# Reading a Protein Surface: A Minibinder Against an MmcQ/YjbR Family Protein

The surface that the binder covers is a patch of strands and loops on an MmcQ/YjbR family DNA-binding protein from Porphyromonadaceae. Its middle is nonpolar and aromatic, lysines stand near one edge, and a small acidic spot lies at another. Everything said here about structure and binding is computed, not measured in a laboratory.

Target sequence: MDLETLRSYSLSLPHATEEMPFGEDILVCKVAGKIFIVIWLGEGEPSISLKCDPDYAEELRDRYEGIQPGYHLNKRHWNSVYVDQLPDPLVTKLIRHSWNRVIAGLSRRRRMELQLEPLPE

Starting binder sequence: QEFFDLSPEQASAETIRYLFARYGKDSDEAEELIELEAGGGIVDEEEEQRYAELSLEFVGALLRYLREQRRRQ

Predicted complex (target, then binder):
């Protein structure tokens, strides 16, 4: 799954926006002001960082060498995902899971104001 | 890959202060990151997101530093 497809898919999710406030190598997408994906644009193997339920994250890391504890991020809540090592349907599912985790952390009032509902994973 | 050589949790407080002061946007954020690394950790979603932002600011500062070192050679 190439960079443009990752970006386009992430931005297709409800209320998703993108910015590069940390420099030219780091693209973030947000929902309700909260980061749900980091797309690493620099040299090296293509990767993204995604939020994940901690128990599910452990299962994924055990199953896939391409899923590791989140580099530079809280390793309990974030995975590093090496997108060229994984099936595209799994990558898009994990992007939806991350978006769902972020909106689950919003207040009920905030979710109702933005009409945010969990996506099918 | 090489930009993963140093994470905020591995960096000394002095390194964090240096990178934020020279290559970051707000040097007060260095102390905030140091406190989150040292404290009882992240207790809620707001702190988790703030830590993510500060960690990414650290990585951005580190990458700017590394680019400047390459340019000066």
């Amino acid at each position: 799954m190439d960079l443009e497809t990752l970006r386009s898919y992430s931005l297709s999710l409800p209320h998703a926006t993108e910015e590069m406030p940390f420099g030219e190598d780091i693209l973030v997408c947000k929902v309700a002001g909260k980061i749900f994906i980091v797309i690493w644009l620099g040299e090296g193997e293509p990767s993204i960082s995604l939020k994940c339920d901690p128990d599910y994250a452990e299962e994924l890391r055990d199953r896939y060498e391409g899923i590791q504890p989140g580099y530079h991020l809280n390793k309990r809540h974030w995975n590093s995902v090496y997108v060229d090592q994984l099936p595209d349907p799994l990558v898009t599912k994990l992007i939806r899971h991350s978006w769902n985790r972020v909106i689950a952390g919003l207040s009920r009032r905030r979710r109702m104001e933005l009409q945010l509902e969990p996506l099918p994973e | 890959q090489e930009f993963f050589d140093l994470s905020p949790e591995q960096a000394s407080a002095e390194t964090i202060r240096y990178l934020f002061a020279r290559y970051g946007k707000d040097s007060d954020e260095a102390e905030e990151l140091i406190e989150l690394e040292a404290g009882g950790g992240i207790v809620d979603e707001e702190e988790e997101q703030r830590y993510a932002e500060l960690s990414l600011e650290f990585v951005g500062a580190l990458l700017r530093y590394l680019r400047e070192q390459r340019r000066r050679q």

The binder has 73 residues, and its helix 3 does most of the work. In the starting model, binder L56 and V59 sit against the target's nonpolar patch, which includes F22, I26, V38 and W40. Binder E45 and E48 form salt bridges with target K51, and E46 pairs with K34. At the far end of the helix, binder R67 pairs with target E24 and D25.

Each round applies several mutations to the reference, meaning the best design so far. Try to guess each answer before reading it.

## Round 1: G40R + E45D + E48D

Q: G40 lies in a binder loop, while E45 and E48 are on helix 3. What happens when the loop gains an arginine and both glutamates become aspartates?

A: The trio is predicted to bind more tightly than the start, and it becomes the reference. D45 and D48 both keep their salt bridges with target K51. D48 gives up its contact with the faces of H77 and W78, but hydrogen-bonds to N74 as well as W78. R40 touches nothing steadily, as G40 did before it. The likely reason the swaps are tolerated is that aspartate is shorter but keeps the negative charge that suits a lysine. The gain itself belongs to the trio.

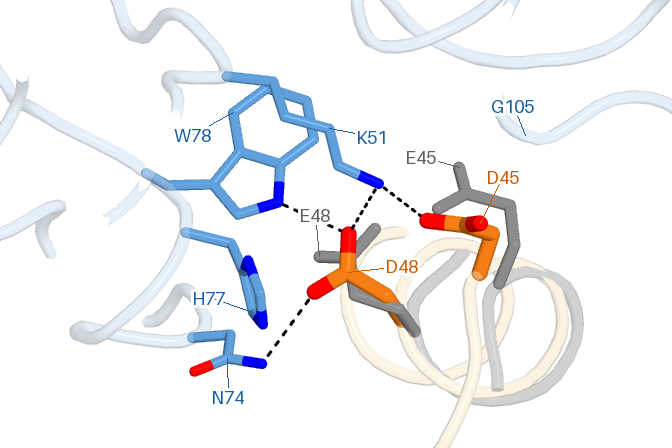
Binder mutations E48D and E45D near target K51, N74, H77, W78 and G105, with old side chains in gray, new ones in orange and target residues in blue. Only one of the repeated predictions is pictured each time, with dashes for its possible hydrogen bonds; some don't hold up in repeat predictions, and the text doesn't count them.

## Round 2: Q1E + D5A + R67P

Q: Q1 and D5 sit in the loop at the start of the binder, and R67 lies far along helix 3. Can the reference take a new acid, an alanine and a proline at these places?

A: By the model, this version is less likely to bind, so the reference stands. R67 had paired with target E24 and D25, and P67 reaches neither. Proline carries no charge to offer those two acids, which probably hurts. Q1 and D5 had little or no contact to lose.

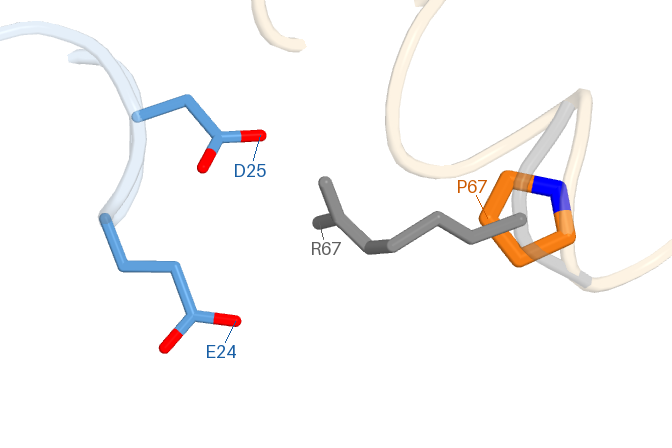
Binder mutation R67P beside target E24 and D25.

## Round 3: D45P + D48R + L56T

Q: All three positions are on helix 3. What if the two aspartates become proline and arginine, and the leucine becomes threonine?

A: Computed binding goes down sharply, and the reference is kept. The model no longer settles on a reliable placement for the binder, so there are no new contacts to read. In the reference, D45 and D48 pair with target K51, while L56 rests against F22, V38 and W40. One plausible factor is charge, since R48 would set a positive group near a lysine. The round cannot separate that from the other two changes.

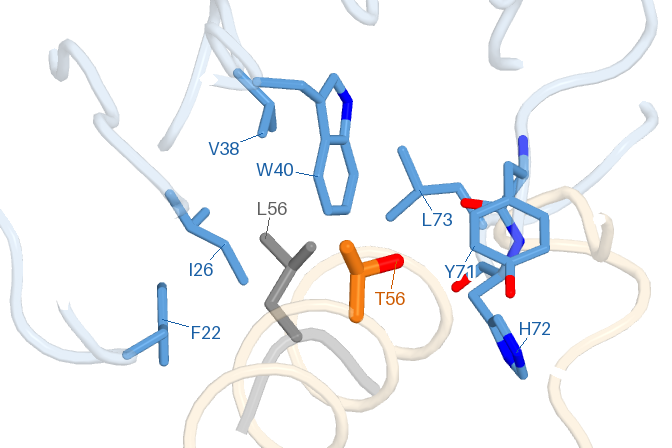
Binder mutation L56T, laid onto the earlier design's pose, near target F22, I26, V38, W40, Y71, H72 and L73.

## Round 4: D48E + E53D + L56A

Q: Here helix 3 trades one acid for another at two positions, and its leucine shrinks to alanine. Do such mild-looking mutations matter?

A: Together they are predicted to impair binding severely, and the reference does not change. Again the model finds no dependable pose. The reference has L56 against target F22, V38 and W40, and E53 against F22 with a salt bridge to K30. Alanine offers much less nonpolar surface than leucine, which may be part of the trouble, although the acid swaps could contribute too.

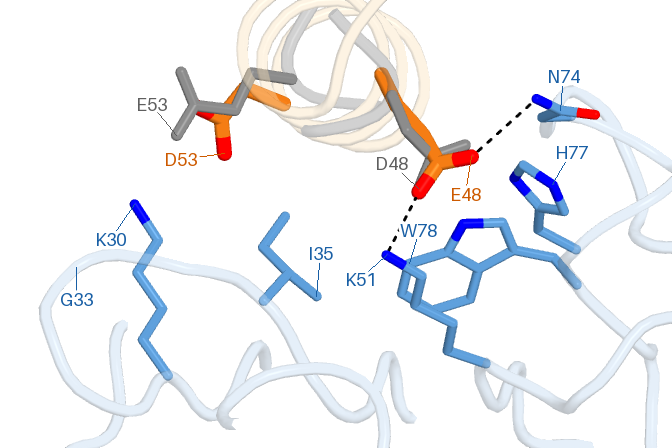
Binder mutations D48E and E53D near target K30, G33, I35, K51, N74, H77 and W78.

## Round 5: L6V + Y18D + E57D

Q: L6 is in the first loop, Y18 on helix 1 and E57 on helix 3. What do a smaller nonpolar residue, a new acid and a shorter acid do here?

A: By the model, this design is more likely to bind, and it becomes the new reference. D57 stays against target F22, V6 only grazes H72, and D18 makes no steady contact. The larger shifts are elsewhere. The binder backbone at G41 now bonds to the backbone of target K75, and V43 meets N74 through both its backbone and its side chain. Meanwhile D45 loses its salt bridge with K51, and E46 loses the one with K34. With contacts both won and lost, the map does not explain the gain.

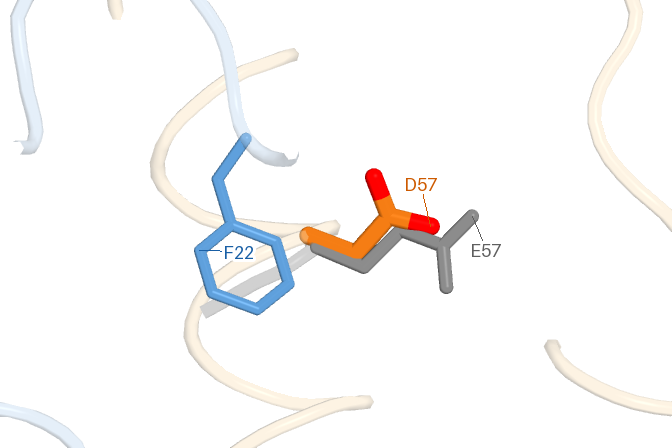
Binder mutation E57D beside target F22.

## Round 6: A21S + V59A + L62Q

Q: A21 is on helix 1, while V59 and L62 are on helix 3. Does the reference accept a small polar residue, a trimmed valine and a glutamine?

A: It is predicted to bind more weakly with them, so they are dropped. V59 had touched target I26, W40 and H72, and A59 keeps only the last two. Alanine is smaller, which probably explains the lost reach to I26. S21 makes no steady contact and Q62 just brushes H72. D45 recovers its salt bridge with K51, but the loop contacts of G41 and V43 disappear.

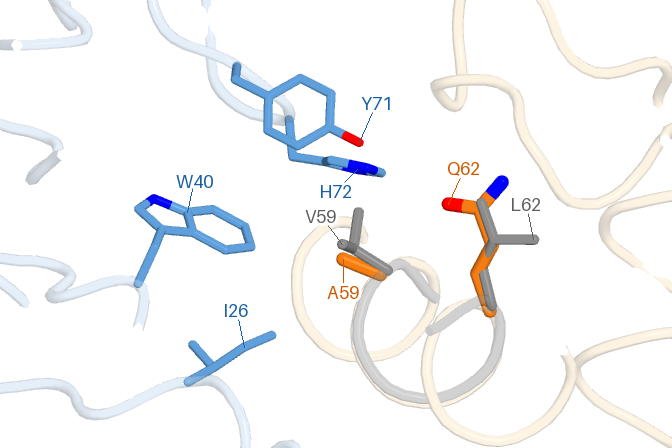
Binder mutations V59A and L62Q near target I26, W40, Y71 and H72.

## Round 7: F4L + D45N + D48N

Q: F4 is in the first loop, and the two aspartates are on helix 3. What if both acids lose their charge while keeping nearly the same size?

A: Computed binding falls a long way, and the reference holds. N48 still hydrogen-bonds to target N74, and now to H77, but the salt bridge with K51 is gone. Asparagine is neutral, so it cannot replace that charge pairing. L4 gains contact with W40 and Y71, yet the whole binder moves and the loop contacts at G41 and V43 are lost.

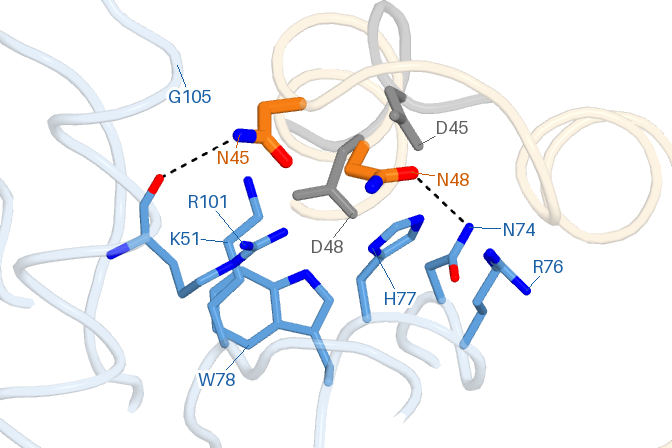
Binder mutations D48N and D45N near target K51, N74, R76, H77, W78, R101 and G105.

## Round 8: I42K + S55T + F58T

Q: I42 lies in the loop before helix 3, and S55 and F58 are on that helix. Can a lysine and two threonines serve here?

A: This set is far less likely to bind, by the model, and the reference remains. T55 keeps the side-chain hydrogen bond to the backbone of target H72, so losing that bond is not the cause. I42 had lightly touched N74, K75 and R76, and K42 does not. A positive side chain is a doubtful match beside K75 and R76, which offers a partial reason. The binder also shifts, trading its G41 and V43 contacts for others.

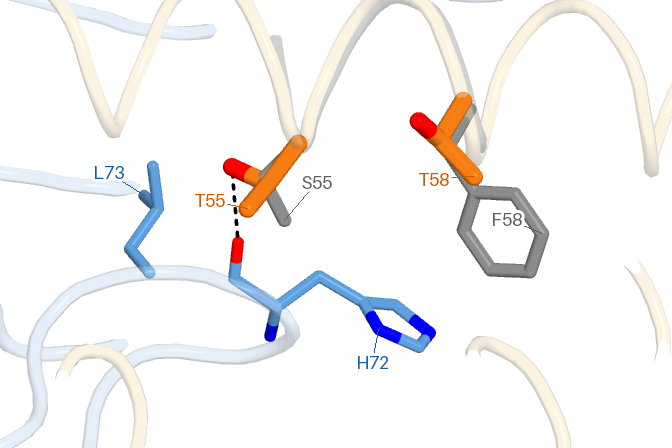
Binder mutations S55T and F58T near target H72 and L73.

## Round 9: D48E + L56E + V59R

Q: What becomes of helix 3 when two nonpolar residues turn charged, one negative and one positive, and D48 returns to glutamate?

A: The model predicts much weaker binding, and the reference is unchanged. No trustworthy pose emerges. L56 had lain against target F22, V38, W40 and L73, and V59 against I26, W40 and H72. Charged side chains are poorly suited to so nonpolar a patch, which is the likeliest reading, though no single mutation can be blamed.

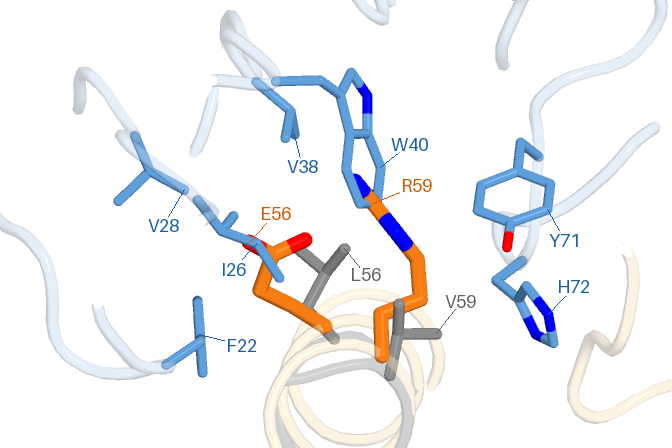
Binder mutations L56E and V59R, laid onto the earlier design's pose, near target F22, I26, V28, V38, W40, Y71 and H72.

## Round 10: V43I + D48P + E53P

Q: V43 is in the loop leading into helix 3, and the other two are on the helix itself. Will a slightly larger nonpolar residue and two prolines fit?

A: Computed binding drops steeply, so the reference carries on. Once more the model cannot place the binder with confidence. The reference uses D48 to pair with target K51 and to hydrogen-bond to N74 and W78. Proline has no charge for that lysine, a probable part of the loss. The effect of I43 stays hidden behind the two prolines.

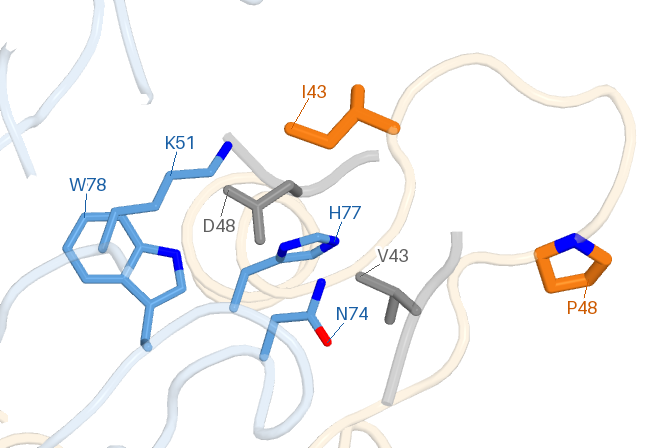
Binder mutations D48P and V43I, laid onto the earlier design's pose, near target K51, N74, H77 and W78.

## Round 11: F3L + V43Y + E53L

Q: F3 and V43 sit in loops, and E53 is on helix 3. Does a leucine at 53, close to a target phenylalanine, help?

A: The combination is predicted to impair binding, and the reference stays in place. L53 only skims target F22 and I35, where E53 had rested firmly on F22. Y43 still meets N74 but loses its backbone hydrogen bond. Salt bridges return from D45 to K51 and from E46 to K34. Polarity alone would not have foretold this, and the contacts leave the result only partly explained.

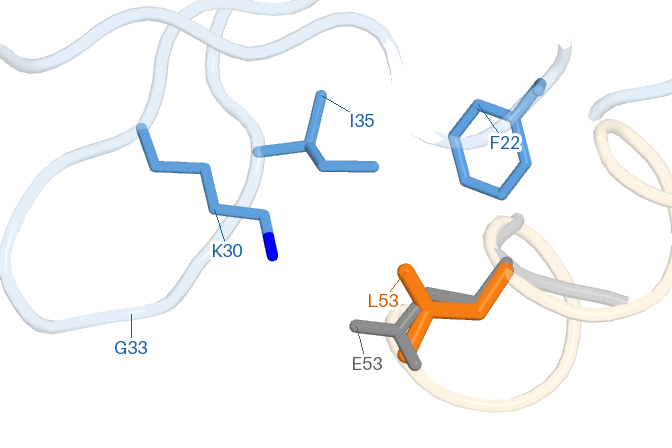
Binder mutation E53L near target F22, K30, G33 and I35.

## Round 12: Y51L + D57Y + F58L

Q: These three all lie on helix 3. What if one aromatic residue leaves position 51, another arrives at 57, and F58 becomes leucine?

A: By the model, the result is far less likely to bind, and the reference survives. Y51 had rested against target L73 and N74, and L51 holds neither. Leucine is smaller and lacks the aromatic ring, a reasonable cause for that loss. Y57 still touches F22, so contact there does not rescue the design. The binder also settles in a changed position.

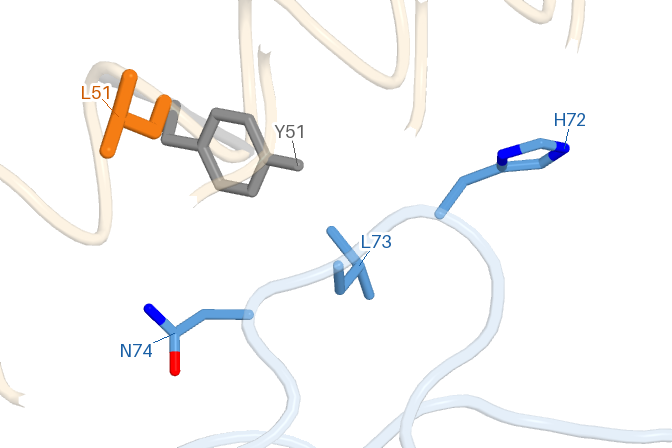
Binder mutation Y51L near target H72, L73 and N74.

## Round 13: F4L + D5P + F58V

Q: Two mutations fall in the first loop and one on helix 3. None of these residues has a firm hold on the target, so are they free to change?

A: No: the trio is predicted to bind much more weakly, and the reference is retained. F58 had merely grazed target H72, and V58 does not reach it. The salt bridges from D45 to K51 and from E46 to K34 come back, while the loop contacts of G41 and V43 vanish. The contacts do not account for so large a drop.

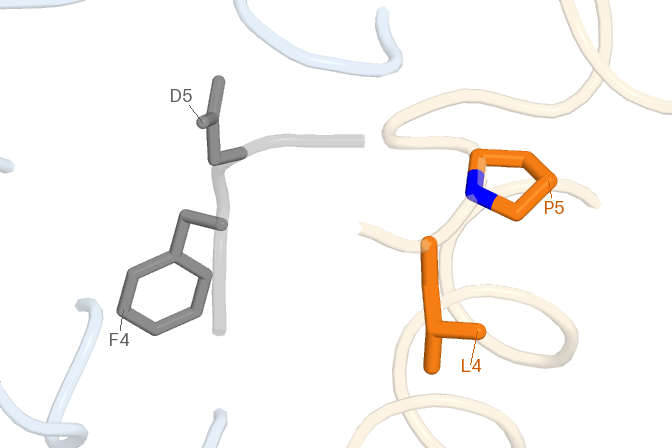
Binder mutations F4L and D5P, with the old binder laid onto the new pose and no target residue close enough to be drawn.

## Round 14: F4I + V6F + S55F

Q: Again two loop positions change, along with S55 on helix 3. Can a large aromatic residue replace that small serine?

A: Computed binding goes down by a wide margin, and the reference is kept. The side chain of S55 had hydrogen-bonded to the backbone of target H72. F55 lies against H72 instead. Phenylalanine's side chain has no polar group, so it cannot restore that bond, which may matter. I4 and F6 find no steady contact, and the G41 and V43 contacts go as well.

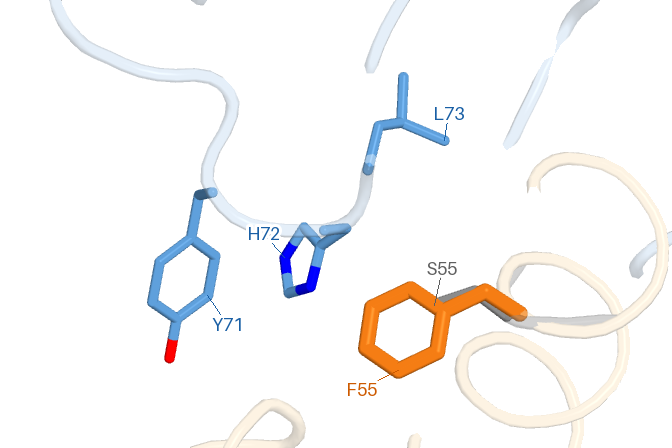
Binder mutation S55F near target Y71, H72 and L73.

## Round 15: V6L + D48E + L63A

Q: V6 is in the first loop, and D48 and L63 are on helix 3. What follows from a longer acid at 48 and a smaller residue at 63?

A: The model predicts weaker binding, so the reference does not move. E48 keeps its salt bridge with target K51 and touches H77 and W78, so the charge pairing is intact. A63 only skims D25, where L63 had made fuller contact, and alanine's smaller size probably explains that. The loop contacts at G41 and V43 are also missing.

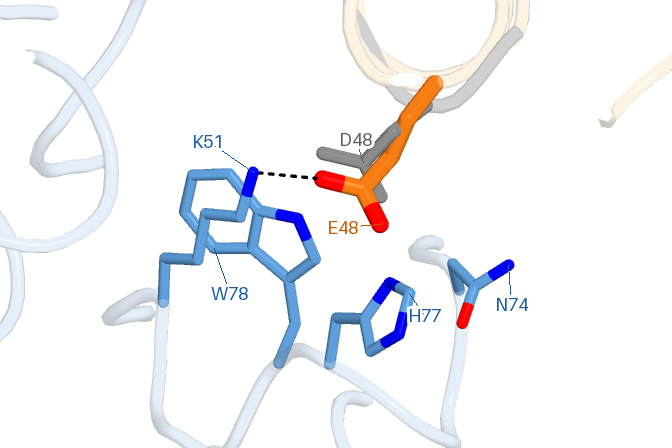
Binder mutation D48E near target K51, N74, H77 and W78.

## Round 16: P8V + D45E + V59I

Q: P8 lies in the first loop, with D45 and V59 on helix 3. If V59 likes a nonpolar patch, is a bigger nonpolar residue better?

A: Not in this company: the set is less likely to bind, by the model, and the reference stands. I59 keeps target W40 and H72 but loses I26, despite its greater size. E45 pairs with K51, and V8 gains contact with H72. Several contacts are therefore added, while those of G41 and V43 are lost. The tally does not explain the outcome.

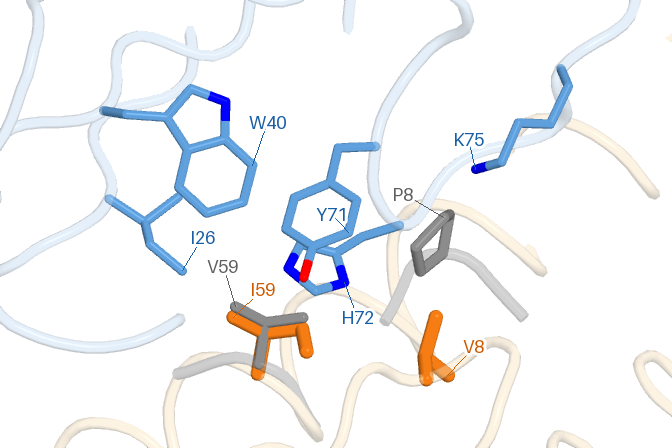
Binder mutations V59I and P8V near target I26, W40, Y71, H72 and K75.

## Round 17: F4Y + D48E + Q49W

Q: F4 is in the first loop, and D48 and Q49 are neighbors on helix 3. What does a large aromatic residue do at 49?

A: Together the mutations are predicted to impair binding badly, and the reference is not replaced. W49 still lies against target K34 and I35, but the side-chain hydrogen bond from Q49 to the backbone of I35 is gone. Tryptophan lacks glutamine's amide group, a likely reason. E48 also loses the salt bridge with K51 in this model.

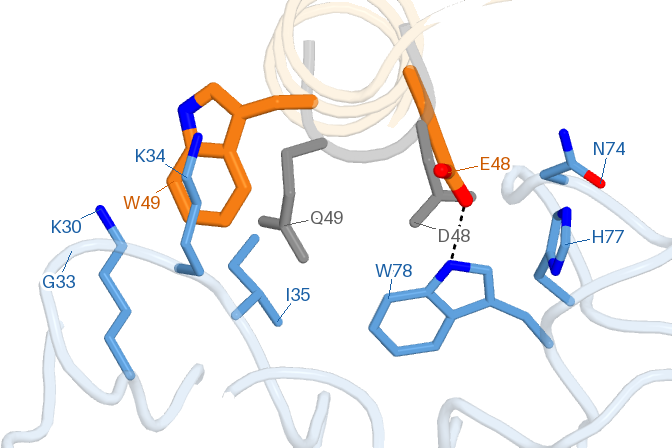
Binder mutations Q49W and D48E near target K30, G33, K34, I35, N74, H77 and W78.

## What this target wants from a binder

The overall best is the design from Round 5, which carries G40R, E45D, E48D, L6V, Y18D and E57D. It is predicted to bind far more tightly than the start.

Final binder sequence: QEFFDVSPEQASAETIRDLFARYGKDSDEAEELIELEAGRGIVDDEEDQRYAELSLDFVGALLRYLREQRRRQ

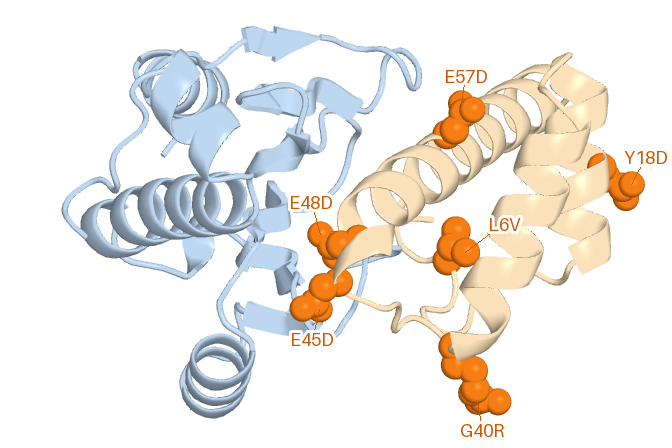
The whole final complex, with the target in pale blue, the binder in pale orange and the side chains that differ from the start as orange spheres.

Every round joins several mutations, so these lessons are what the predictions favor, not proof about any one residue.

Helix 3 carries most of the interface. Position 48 wants an acid to face target K51. Aspartate is favored over glutamate, though always in mixed company, and neutral, positive or proline replacements all appear in designs that fall far behind. Position 45 also favors aspartate, although its partner shifts between K51 and H77.

Positions 56 and 59 face the nonpolar patch. Leucine is favored at 56, where threonine, alanine and glutamate all accompany large losses. Valine is favored at 59, since alanine, isoleucine and arginine each arrive with weaker predicted binding.

Around them, the predictions favor Y51 against L73 and N74, Q49 and S55 for their side-chain hydrogen bonds, and E53 against F22. Farther along, they favor L63 beside D25, and R67 to answer the acids E24 and D25. In the loop, G41 and V43 add contacts to K75 and N74 that disappear in many of the weaker designs.

What to avoid is charge in the nonpolar patch, lost charge opposite K51, and proline on helix 3. F4 and F58 deserve caution too: every design that changes them falls behind, for reasons the contacts do not show.